Design review of an antibody Fv against ribosomal protein uL22

The target is bacterial uL22, a protein of the large ribosomal subunit.

Target sequence: MEVQAITRYARMSPKKMREVARTIQGRKAPEAVDLLGIIPRKSARLIAKTLKSAIANAENNANLSADSLVVKTAVIENGPVLKRFKAAAKGSAAPRRKKMSHIRIVLADGNN

Starting Fv: VH: EVQLQQSGPELVKPGASVKMSCKASGYTFTYYMMHWVKQKPGQGLEWIGYIYALIDLIKYNEKFKGKATLTSDKSSSTAYMELSSLASEDSAVYYCARSENSIGIGYWGQGTLVTVSA VL: NIMMTQSPSSLAVSAGEKVTMSCKSSQSLYNEFRGKYFLAWYQQKPGQSPKLLIYWASNRYSGVPDRFTGSGSGTDFTLTISSVQAEDLAVYYCHQLVDDYTFGGGTKLEIK

Backbone model:
């Protein structure tokens, strides 16, 4: 059984986000939360928010214990850049030319 | 089981450098931060820094910047610390120790004694 | 930097007595992200490497006897040994993991 959470439009470059996302891949969910709490990076806090959401989804919607969960996937997708997002959206303007990221966390029951 | 095997004692002269090793086994070396801690004879513990090999993250105690250099070899699961410009105050036991993240430092090496003597 | 102050610097008690020692930090050790106090206690017996006793201020590490109890919050923390045994002869250190990983100066416990 898999449960996920996604944070879209995080204001951090995909490169910086991937560096930290790599650290939690394959880890037990409680261990991943703990690790993200000790890494001195803003990207760790951003990824941790999505991870905590995925854990809450698993507990609330699938009746899974956080202790049974493993981070199956921690993937950072490229978010829109100004030109591409501007071309798709009427009248919008992003402040400055900053890259954005989408954070996808998939949790699986490790007891299978 | 987790084991940290440190290199043997060093007797060195003032002004020299020394590089010591910490060979890790029983776990995935890159998954955990490796800390280094100094203890002068009969004195307390002093944090030097850590290396997190998975993402090449190194953090130093400000007191040890320029004195200690932390490196690692992922293929041999070995952490290294080099101490430069040795002086008498650098005589101590130096521990490598594996992080348990926010829990603390759960696994310690046996220590490497460095003696700086004229 | 977070300063860690331990008291007393040493004490001597008879086997079976209760021992209490203090650790104070210059600022709160609460980590809002993890919801825990990042304070650990270590035991160092003569000629040995330190051993982790207590984490998150009050949780016993694996294999630590029940006579060891950590307590406290904010900036004030206590390690209690409810019935001291001869093998408890050691120096005890507190340690913060919030920033710069500083140790307290230690409390030396002697058994009369």
């Amino acid at each position: 059984m898999e449960v996920q959470a996604i944070t879209r439009y995080a204001r951090m470059s995909p490169k910086k986000m991937r560096e930290v996302a790599r650290t939690i891949q394959g880890r037990k969910a409680p261990e991943a939360v703990d690790l993200l709490g000790i890494i001195p990076r803003k990207s760790a806090r951003l990824i941790a928010k999505t991870l905590k959401s995925a854990i809450a989804n698993a507990e609330n919607n699938a009746n899974l214990s956080a202790d049974s969960l493993v981070v199956k996937t921690a993937v950072i997708e490229n978010g829109p850049v100004l030109k591409r997002f501007k071309a798709a959206a009427k009248g919008s303007a992003a402040p400055r030319r900053k890259k954005m990221s989408h954070i996808r966390i998939v949790l699986a029951d490790g007891n299978n | 089981e987790v084991q940290l095997q440190q290199s043997g004692p060093e007797l060195v002269k003032p002004g020299a450098s020394v590089k010591m090793s910490c060979k890790a086994s029983g776990y995935t070396f890159t998954y955990y931060m490796m800390h280094w801690v100094k203890q002068k004879p009969g004195q307390g513990l002093e944090w030097i820094g850590y290396i997190y090999a998975l993402i090449d993250l190194i953090k130093y105690n400000e007191k040890f910047k320029g004195k200690a250099t932390l490196t690692s070899d992922k293929s041999s699961s070995t952490a290294y610390m080099e101490l430069s410009s040795l002086a008498s105050e650098d005589s101590a036991v130096y521990y490598c120790a594996r992080s348990e993240n926010s829990i603390g430092i759960g696994y310690w090496g046996q220590g490497t004694l460095v003696t700086v003597s004229a | 930097n977070i300063m860690m102050t331990q008291s007393p610097s040493s004490l001597a008690v008879s086997a079976g007595e209760k021992v209490t020692m203090s650790c104070k930090s210059s600022q709160s050790l609460y980590n809002e992200f993890r919801g825990k106090y990042f304070l650990a206690w270590y035991q160092q017996k003569p000629g040995q490497s330190p051993k982790l006793l207590i984490y998150w201020a009050s949780n016993r590490y694996s294999g630590v006897p029940d006579r060891f109890t950590g307590s406290g919050s904010g900036t004030d923390f206590t390690l209690t040994i409810s019935s001291v045994q001869a093998e408890d002869l050691a120096v005890y250190y507190c340690h913060q993991l919030v920033d710069d990983y500083t140790f307290g100066g230690g409390t030396k416990l002697e058994i009369k």

The site is largely helical. Thr23, Leu35, Ile38, Ile39 and Pro40 offer nonpolar surface, as do Val33, Leu36, Gly37 and Ala48. Among these lie the acidic Glu19, Glu31 and Asp34 and the basic Arg22, Arg27, Arg45 and Lys52.

Binder residues are marked HC (heavy chain) or LC (light chain), and unmarked residues belong to the target. Numbering runs sequentially along each chain and follows no antibody scheme. In the starting model, CDR-H1 meets Arg27, CDR-H2 covers the surface around Thr23, CDR-H3 sits at Asp34 and Leu35, and CDR-L1 lies around Gly37. Each mutant is made from and compared with the template, the best design up to that point. All structures and outcomes here come from computation, and none has been measured.

Mutant 1. HC Ile55→Val ranks far worse than the starting design. The CDR-H2 isoleucine rests against Glu19 and Thr23, and valine is shorter by just one carbon. That extra reach may matter, but the mutant cannot be placed reliably on the target, so its contacts offer no explanation.

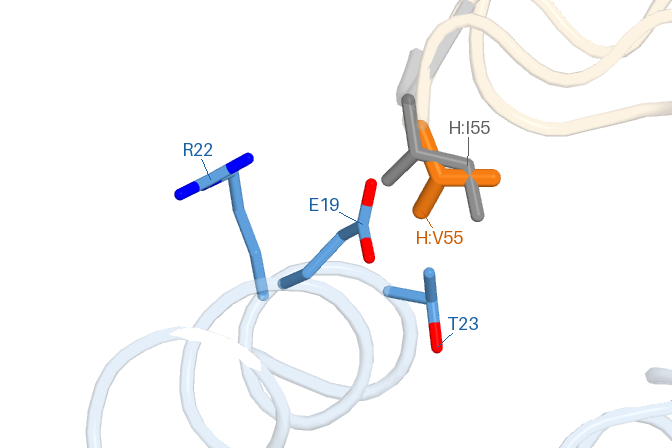
HC Ile55→Val is overlaid on the template's pose near Glu19, Arg22 and Thr23, with the old side chain gray, the new one orange and target residues blue. Throughout, dashed lines are the polar contacts of just the one model drawn; the text counts only contacts that most of the models share.

Mutant 2. HC Tyr31→Trp has higher predicted affinity and becomes the template. Both CDR-H1 residues lie against Arg27 and make a backbone hydrogen bond to it. With the contacts unchanged, a plausible inference is that the larger indole ring covers the arginine better.

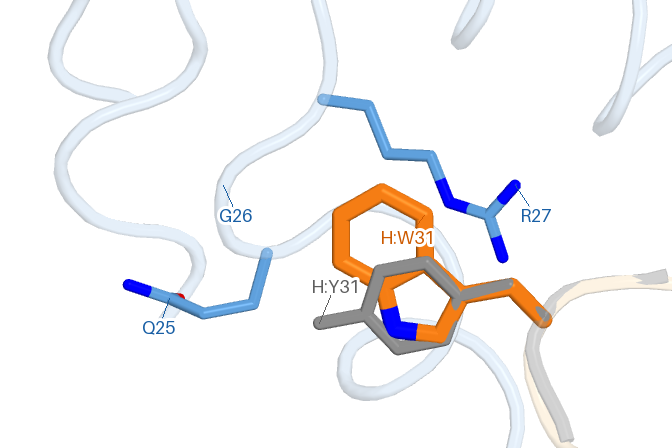
HC Tyr31→Trp is shown beside Gln25, Gly26 and Arg27.

Mutant 3. LC Phe38→Leu ranks about level with the template and is not kept. The CDR-L1 phenylalanine only grazes Gly37 and Ile38, and leucine makes no lasting contact. The ring appears to contribute little in this template.

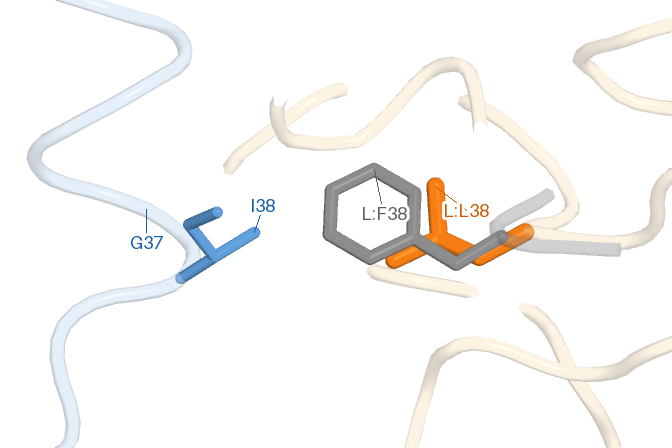
LC Phe38→Leu is shown with Gly37 and Ile38.

Mutant 4. HC Tyr52→Phe is expected to help and is carried forward. Removing the hydroxyl costs a hydrogen bond to Arg27, while the CDR-H2 ring stays seated on Thr23, Leu35 and Ile39. On this mostly nonpolar patch, the bond may not have repaid the cost of stripping water from the hydroxyl.

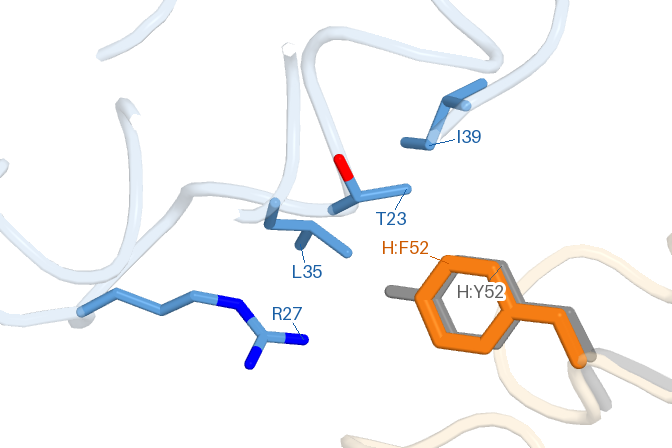
HC Tyr52→Phe appears among Thr23, Arg27, Leu35 and Ile39.

Mutant 5. HC Leu54→Arg leaves predicted affinity about the same, so leucine stays. The new CDR-H2 residue keeps the backbone hydrogen bond to Arg22 and the contact with Thr23. It also leans on Arg22 and bonds to its backbone, but this brings two positive charges together. Elsewhere, HC Tyr32 gains a hydrogen bond to Glu31 and HC Ile55 leaves Thr23. The gains and losses may cancel.

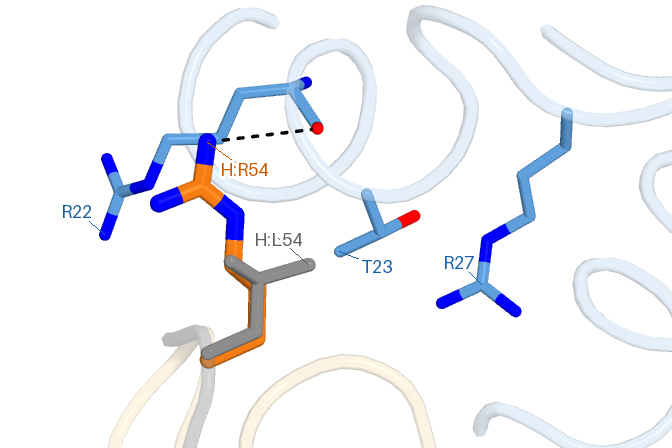
HC Leu54→Arg is drawn with Arg22, Thr23 and Arg27.

Mutant 6. LC Arg34→Lys ranks about the same and is set aside. Lysine still touches Asp34 from CDR-L1 but lacks arginine's salt bridge to it. The bridge seems dispensable, at least while the side chain remains flexible and positive.

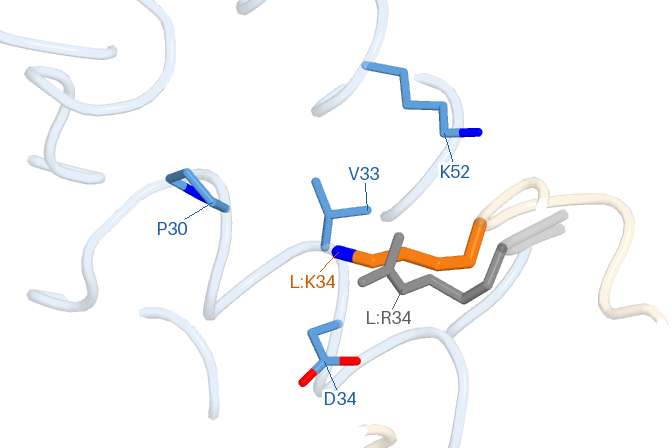
LC Arg34→Lys is shown near Pro30, Val33, Asp34 and Lys52.

Mutant 7. With HC Phe52→Ser, predicted affinity is far lower. Small, polar serine is unlikely to replace the ring's cover over Thr23, Leu35 and Ile39. Lost hydrophobic packing is the probable cause, although the modelled complex is too uncertain to confirm it.

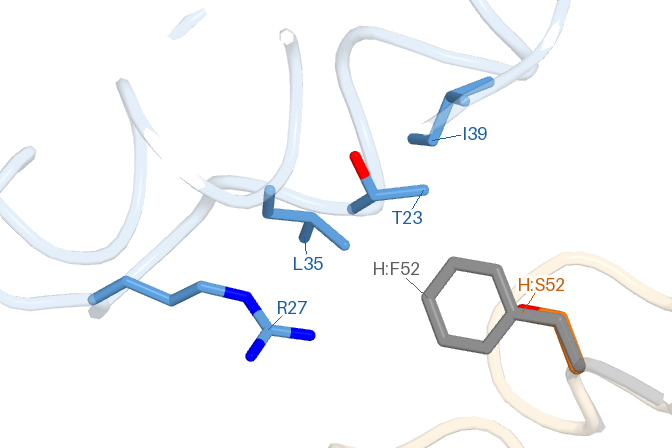
HC Phe52→Ser is overlaid on the template's pose beside Thr23, Arg27, Leu35 and Ile39.

Mutant 8. HC Ile103→Arg + LC Glu32→Asp + LC Phe33→Ile is superior by the score, and all three changes enter the template. The first two positions had no stable contact with the target. Now HC Arg103 in CDR-H3 forms a salt bridge with Asp34, while LC Asp32 in CDR-L1 forms one with Arg45 and makes a backbone hydrogen bond to Lys52. LC Ile33 retains phenylalanine's contacts with Gly37 and Ala48 and its backbone bond to Lys52, but trades packing against Val33 and Lys52 for Leu36 and Arg45. New hydrogen bonds join HC Tyr32 to Glu31, LC Asn31 to the Gly37 backbone and LC Arg34 to the Pro30 backbone. Asp34 loses its hydrogen bonds with HC Ser102 and its packing with LC Arg34. Better charge pairing may explain the gain, but no single change can be credited.

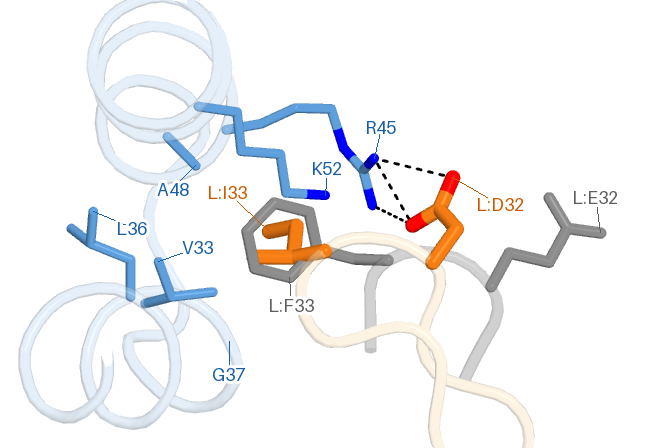
LC Phe33→Ile and LC Glu32→Asp are shown with Val33, Leu36, Gly37, Arg45, Ala48 and Lys52.

Mutant 9. HC Trp31→Tyr + LC Arg34→Tyr + LC Tyr101→Leu ranks far lower. HC Tyr31 preserves the Arg27 contacts, and LC Leu101 in CDR-L3 loses only a faint touch on Ile38. LC Tyr34 stays on Val33 but gives up Pro30 and Asp34, settling against Gly37 and Ala48 and bonding to the backbone of Leu36 and Gly37. Its neighbors are disturbed: LC Asn31 and LC Asp32 lose their hydrogen bonds to Gly37 and Lys52, and LC Ile33 exchanges Leu36 for Lys49. New contacts from HC Met33 and HC Ser102 do not compensate. Disruption of CDR-L1 is a reasonable suspect, though the three changes are not separated here.

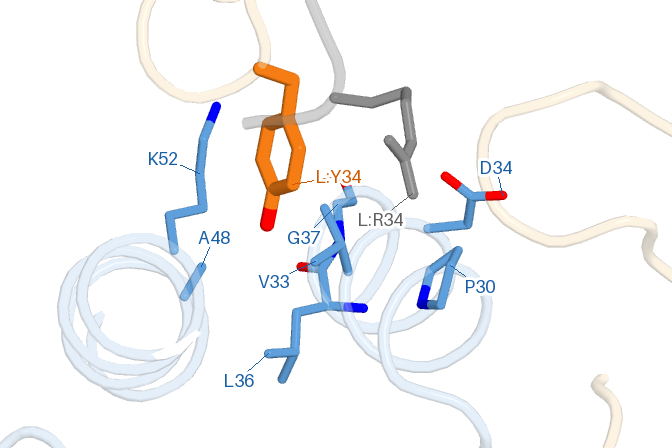
LC Arg34→Tyr is drawn with Pro30, Val33, Asp34, Leu36, Gly37, Ala48 and Lys52.

Mutant 10. HC Ser99→Gly makes little difference to the ranking and is not adopted. A marginal CDR-H3 contact with Ile38 disappears. HC Ser102 regains its hydrogen bonds to Asp34, while HC Tyr32 loses its bond to Glu31, and LC Arg34 swaps its salt bridge and Pro30 bond for simple packing against Asp34. This polar network seems to have alternative arrangements of similar worth.

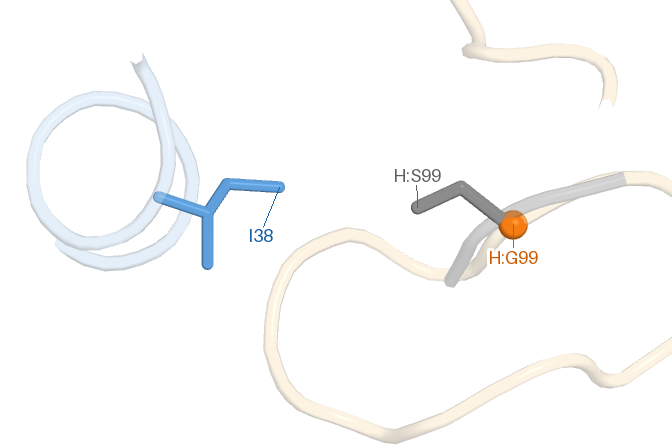
HC Ser99→Gly is shown beside Ile38.

Mutant 11. For HC Arg103→His, predicted affinity is essentially unchanged, and arginine stays. The salt bridge with Asp34 dwindles to a glancing contact, and the HC Tyr32 bond to Glu31 is lost. This suggests that the bridge alone does not account for the gain in mutant 8.

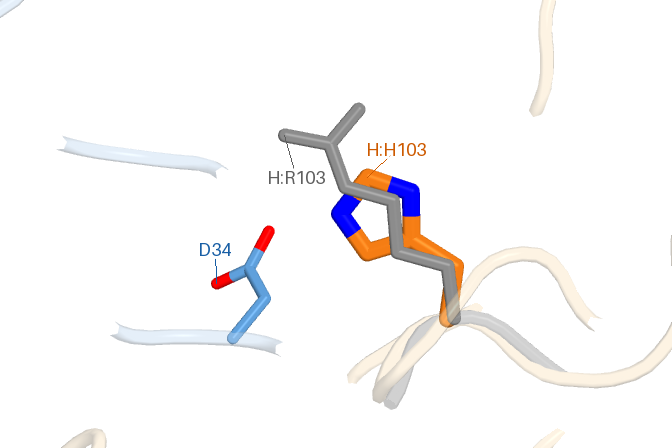
HC Arg103→His is shown beside Asp34.

Mutant 12. HC Ser102→Tyr is expected to hurt badly. Serine contacts only Asp34, whereas tyrosine hydrogen-bonds to Arg27 and spreads over Arg27, Asp34, Leu35 and Ile38. Some packing is gained elsewhere too, but HC Asn101 loses its hold on Asp34 and Leu35, and HC Tyr32 loses Glu31. The bulky ring probably crowds CDR-H3 out of position. More contacts at one residue need not mean a better interface.

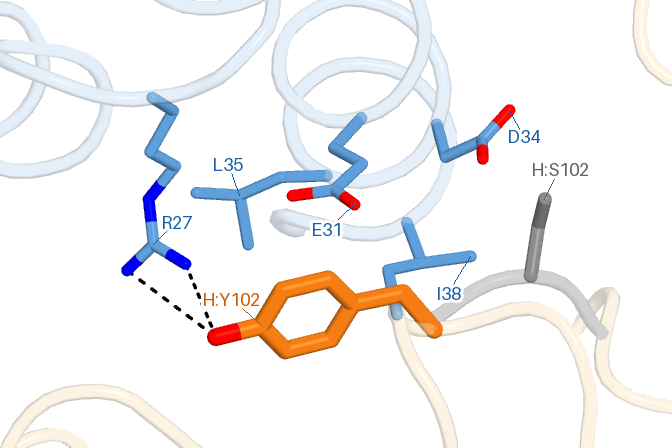
HC Ser102→Tyr appears among Arg27, Glu31, Asp34, Leu35 and Ile38.

Mutant 13. HC Tyr50→Phe ranks alongside the template, which is retained. The CDR-H2 tyrosine skims Ile38 and Pro40, and phenylalanine sits more firmly on Pro40. HC Met33 reaches Ile39 and HC Lys59 reaches Pro40, while HC Tyr32 loses its Glu31 bond. Removing a hydroxyl brings no net benefit here, unlike at HC position 52.

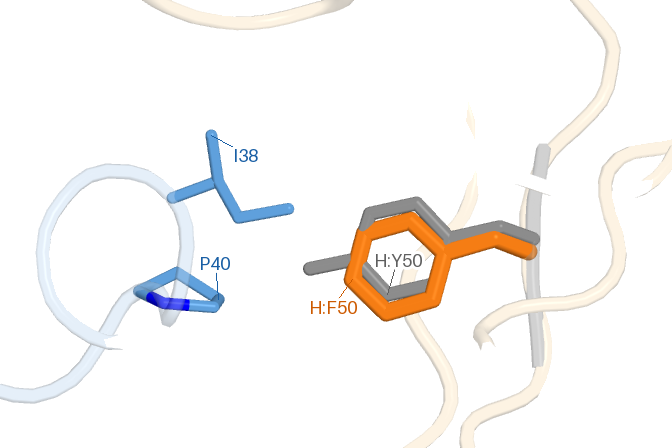
HC Tyr50→Phe is drawn with Ile38 and Pro40.

Mutant 14. HC Trp31→Tyr on its own is neutral by the score, and tryptophan remains. The packing and backbone bond with Arg27 persist. The advantage seen in mutant 2 may therefore depend on the surrounding design, and the drop in mutant 9 probably involves its LC changes.

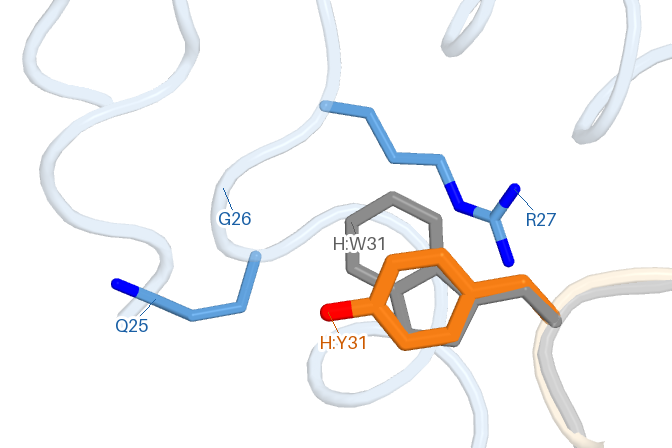
HC Trp31→Tyr is shown near Gln25, Gly26 and Arg27.

Mutant 15. LC Arg34→Trp ranks worse. The Asp34 salt bridge and Pro30 bond give way to a ring lying across Val33, Leu36, Gly37 and Ala48, hydrogen-bonded to the Val33 backbone. As in mutant 9, LC Ile33 loses Leu36 and LC Asp32 loses its bond to Lys52. Since lysine gives up the bridge without penalty, intrusion into the space of LC Ile33 is the likelier cause.

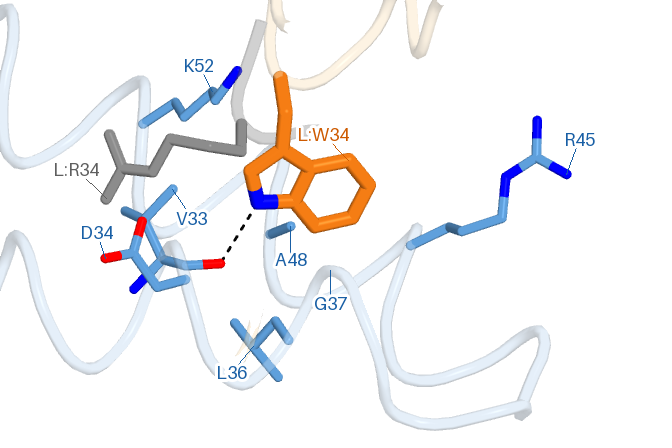
LC Arg34→Trp is drawn with Val33, Asp34, Leu36, Gly37, Arg45, Ala48 and Lys52.

Mutant 16. HC Asn101→Leu has about the same predicted affinity and is not kept. Leucine preserves the CDR-H3 contacts with Asp34 and Leu35 and adds Glu31. HC Met33 picks up Leu35, while HC Tyr32 loses its Glu31 bond. Fit may matter more than polarity at this position.

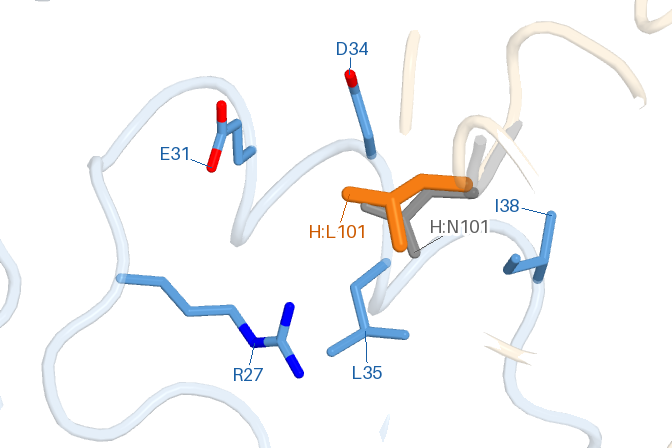
HC Asn101→Leu appears with Arg27, Glu31, Asp34, Leu35 and Ile38.

The best design overall is mutant 8, which carries HC Tyr31→Trp + HC Tyr52→Phe + HC Ile103→Arg + LC Glu32→Asp + LC Phe33→Ile. It ranks far higher than the start, and its interface is modelled with confidence.

Final Fv: VH: EVQLQQSGPELVKPGASVKMSCKASGYTFTWYMMHWVKQKPGQGLEWIGYIFALIDLIKYNEKFKGKATLTSDKSSSTAYMELSSLASEDSAVYYCARSENSRGIGYWGQGTLVTVSA VL: NIMMTQSPSSLAVSAGEKVTMSCKSSQSLYNDIRGKYFLAWYQQKPGQSPKLLIYWASNRYSGVPDRFTGSGSGTDFTLTISSVQAEDLAVYYCHQLVDDYTFGGGTKLEIK

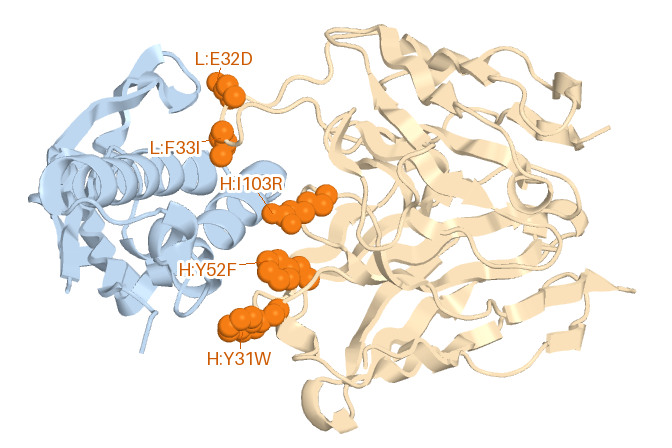
The final complex shows the target in pale blue and the binder in pale orange, with side chains that differ from the start as orange spheres.

The predictions favor a hydrophobic CDR-H2, with phenylalanine at HC 52 over Thr23, Leu35 and Ile39, and isoleucine at HC 55 against Glu19 and Thr23. An aromatic residue at HC 31 suits Arg27, with tryptophan at least as good as tyrosine. LC Asp32 facing Arg45, LC Ile33 on the Leu36, Gly37 and Ala48 surface, and HC Arg103 facing Asp34 are favored as a set, although histidine serves about as well at HC 103. Near Asp34, the models prefer a small residue at HC 102 and a flexible, basic one at LC 34. HC 50, 54, 99 and 101 and LC 38 each tolerate the one substitution tried. The changes to avoid are losing the ring at HC 52, shortening HC 55, and placing bulky aromatics at HC 102 or LC 34, where they appear to gain contacts at their neighbors' expense.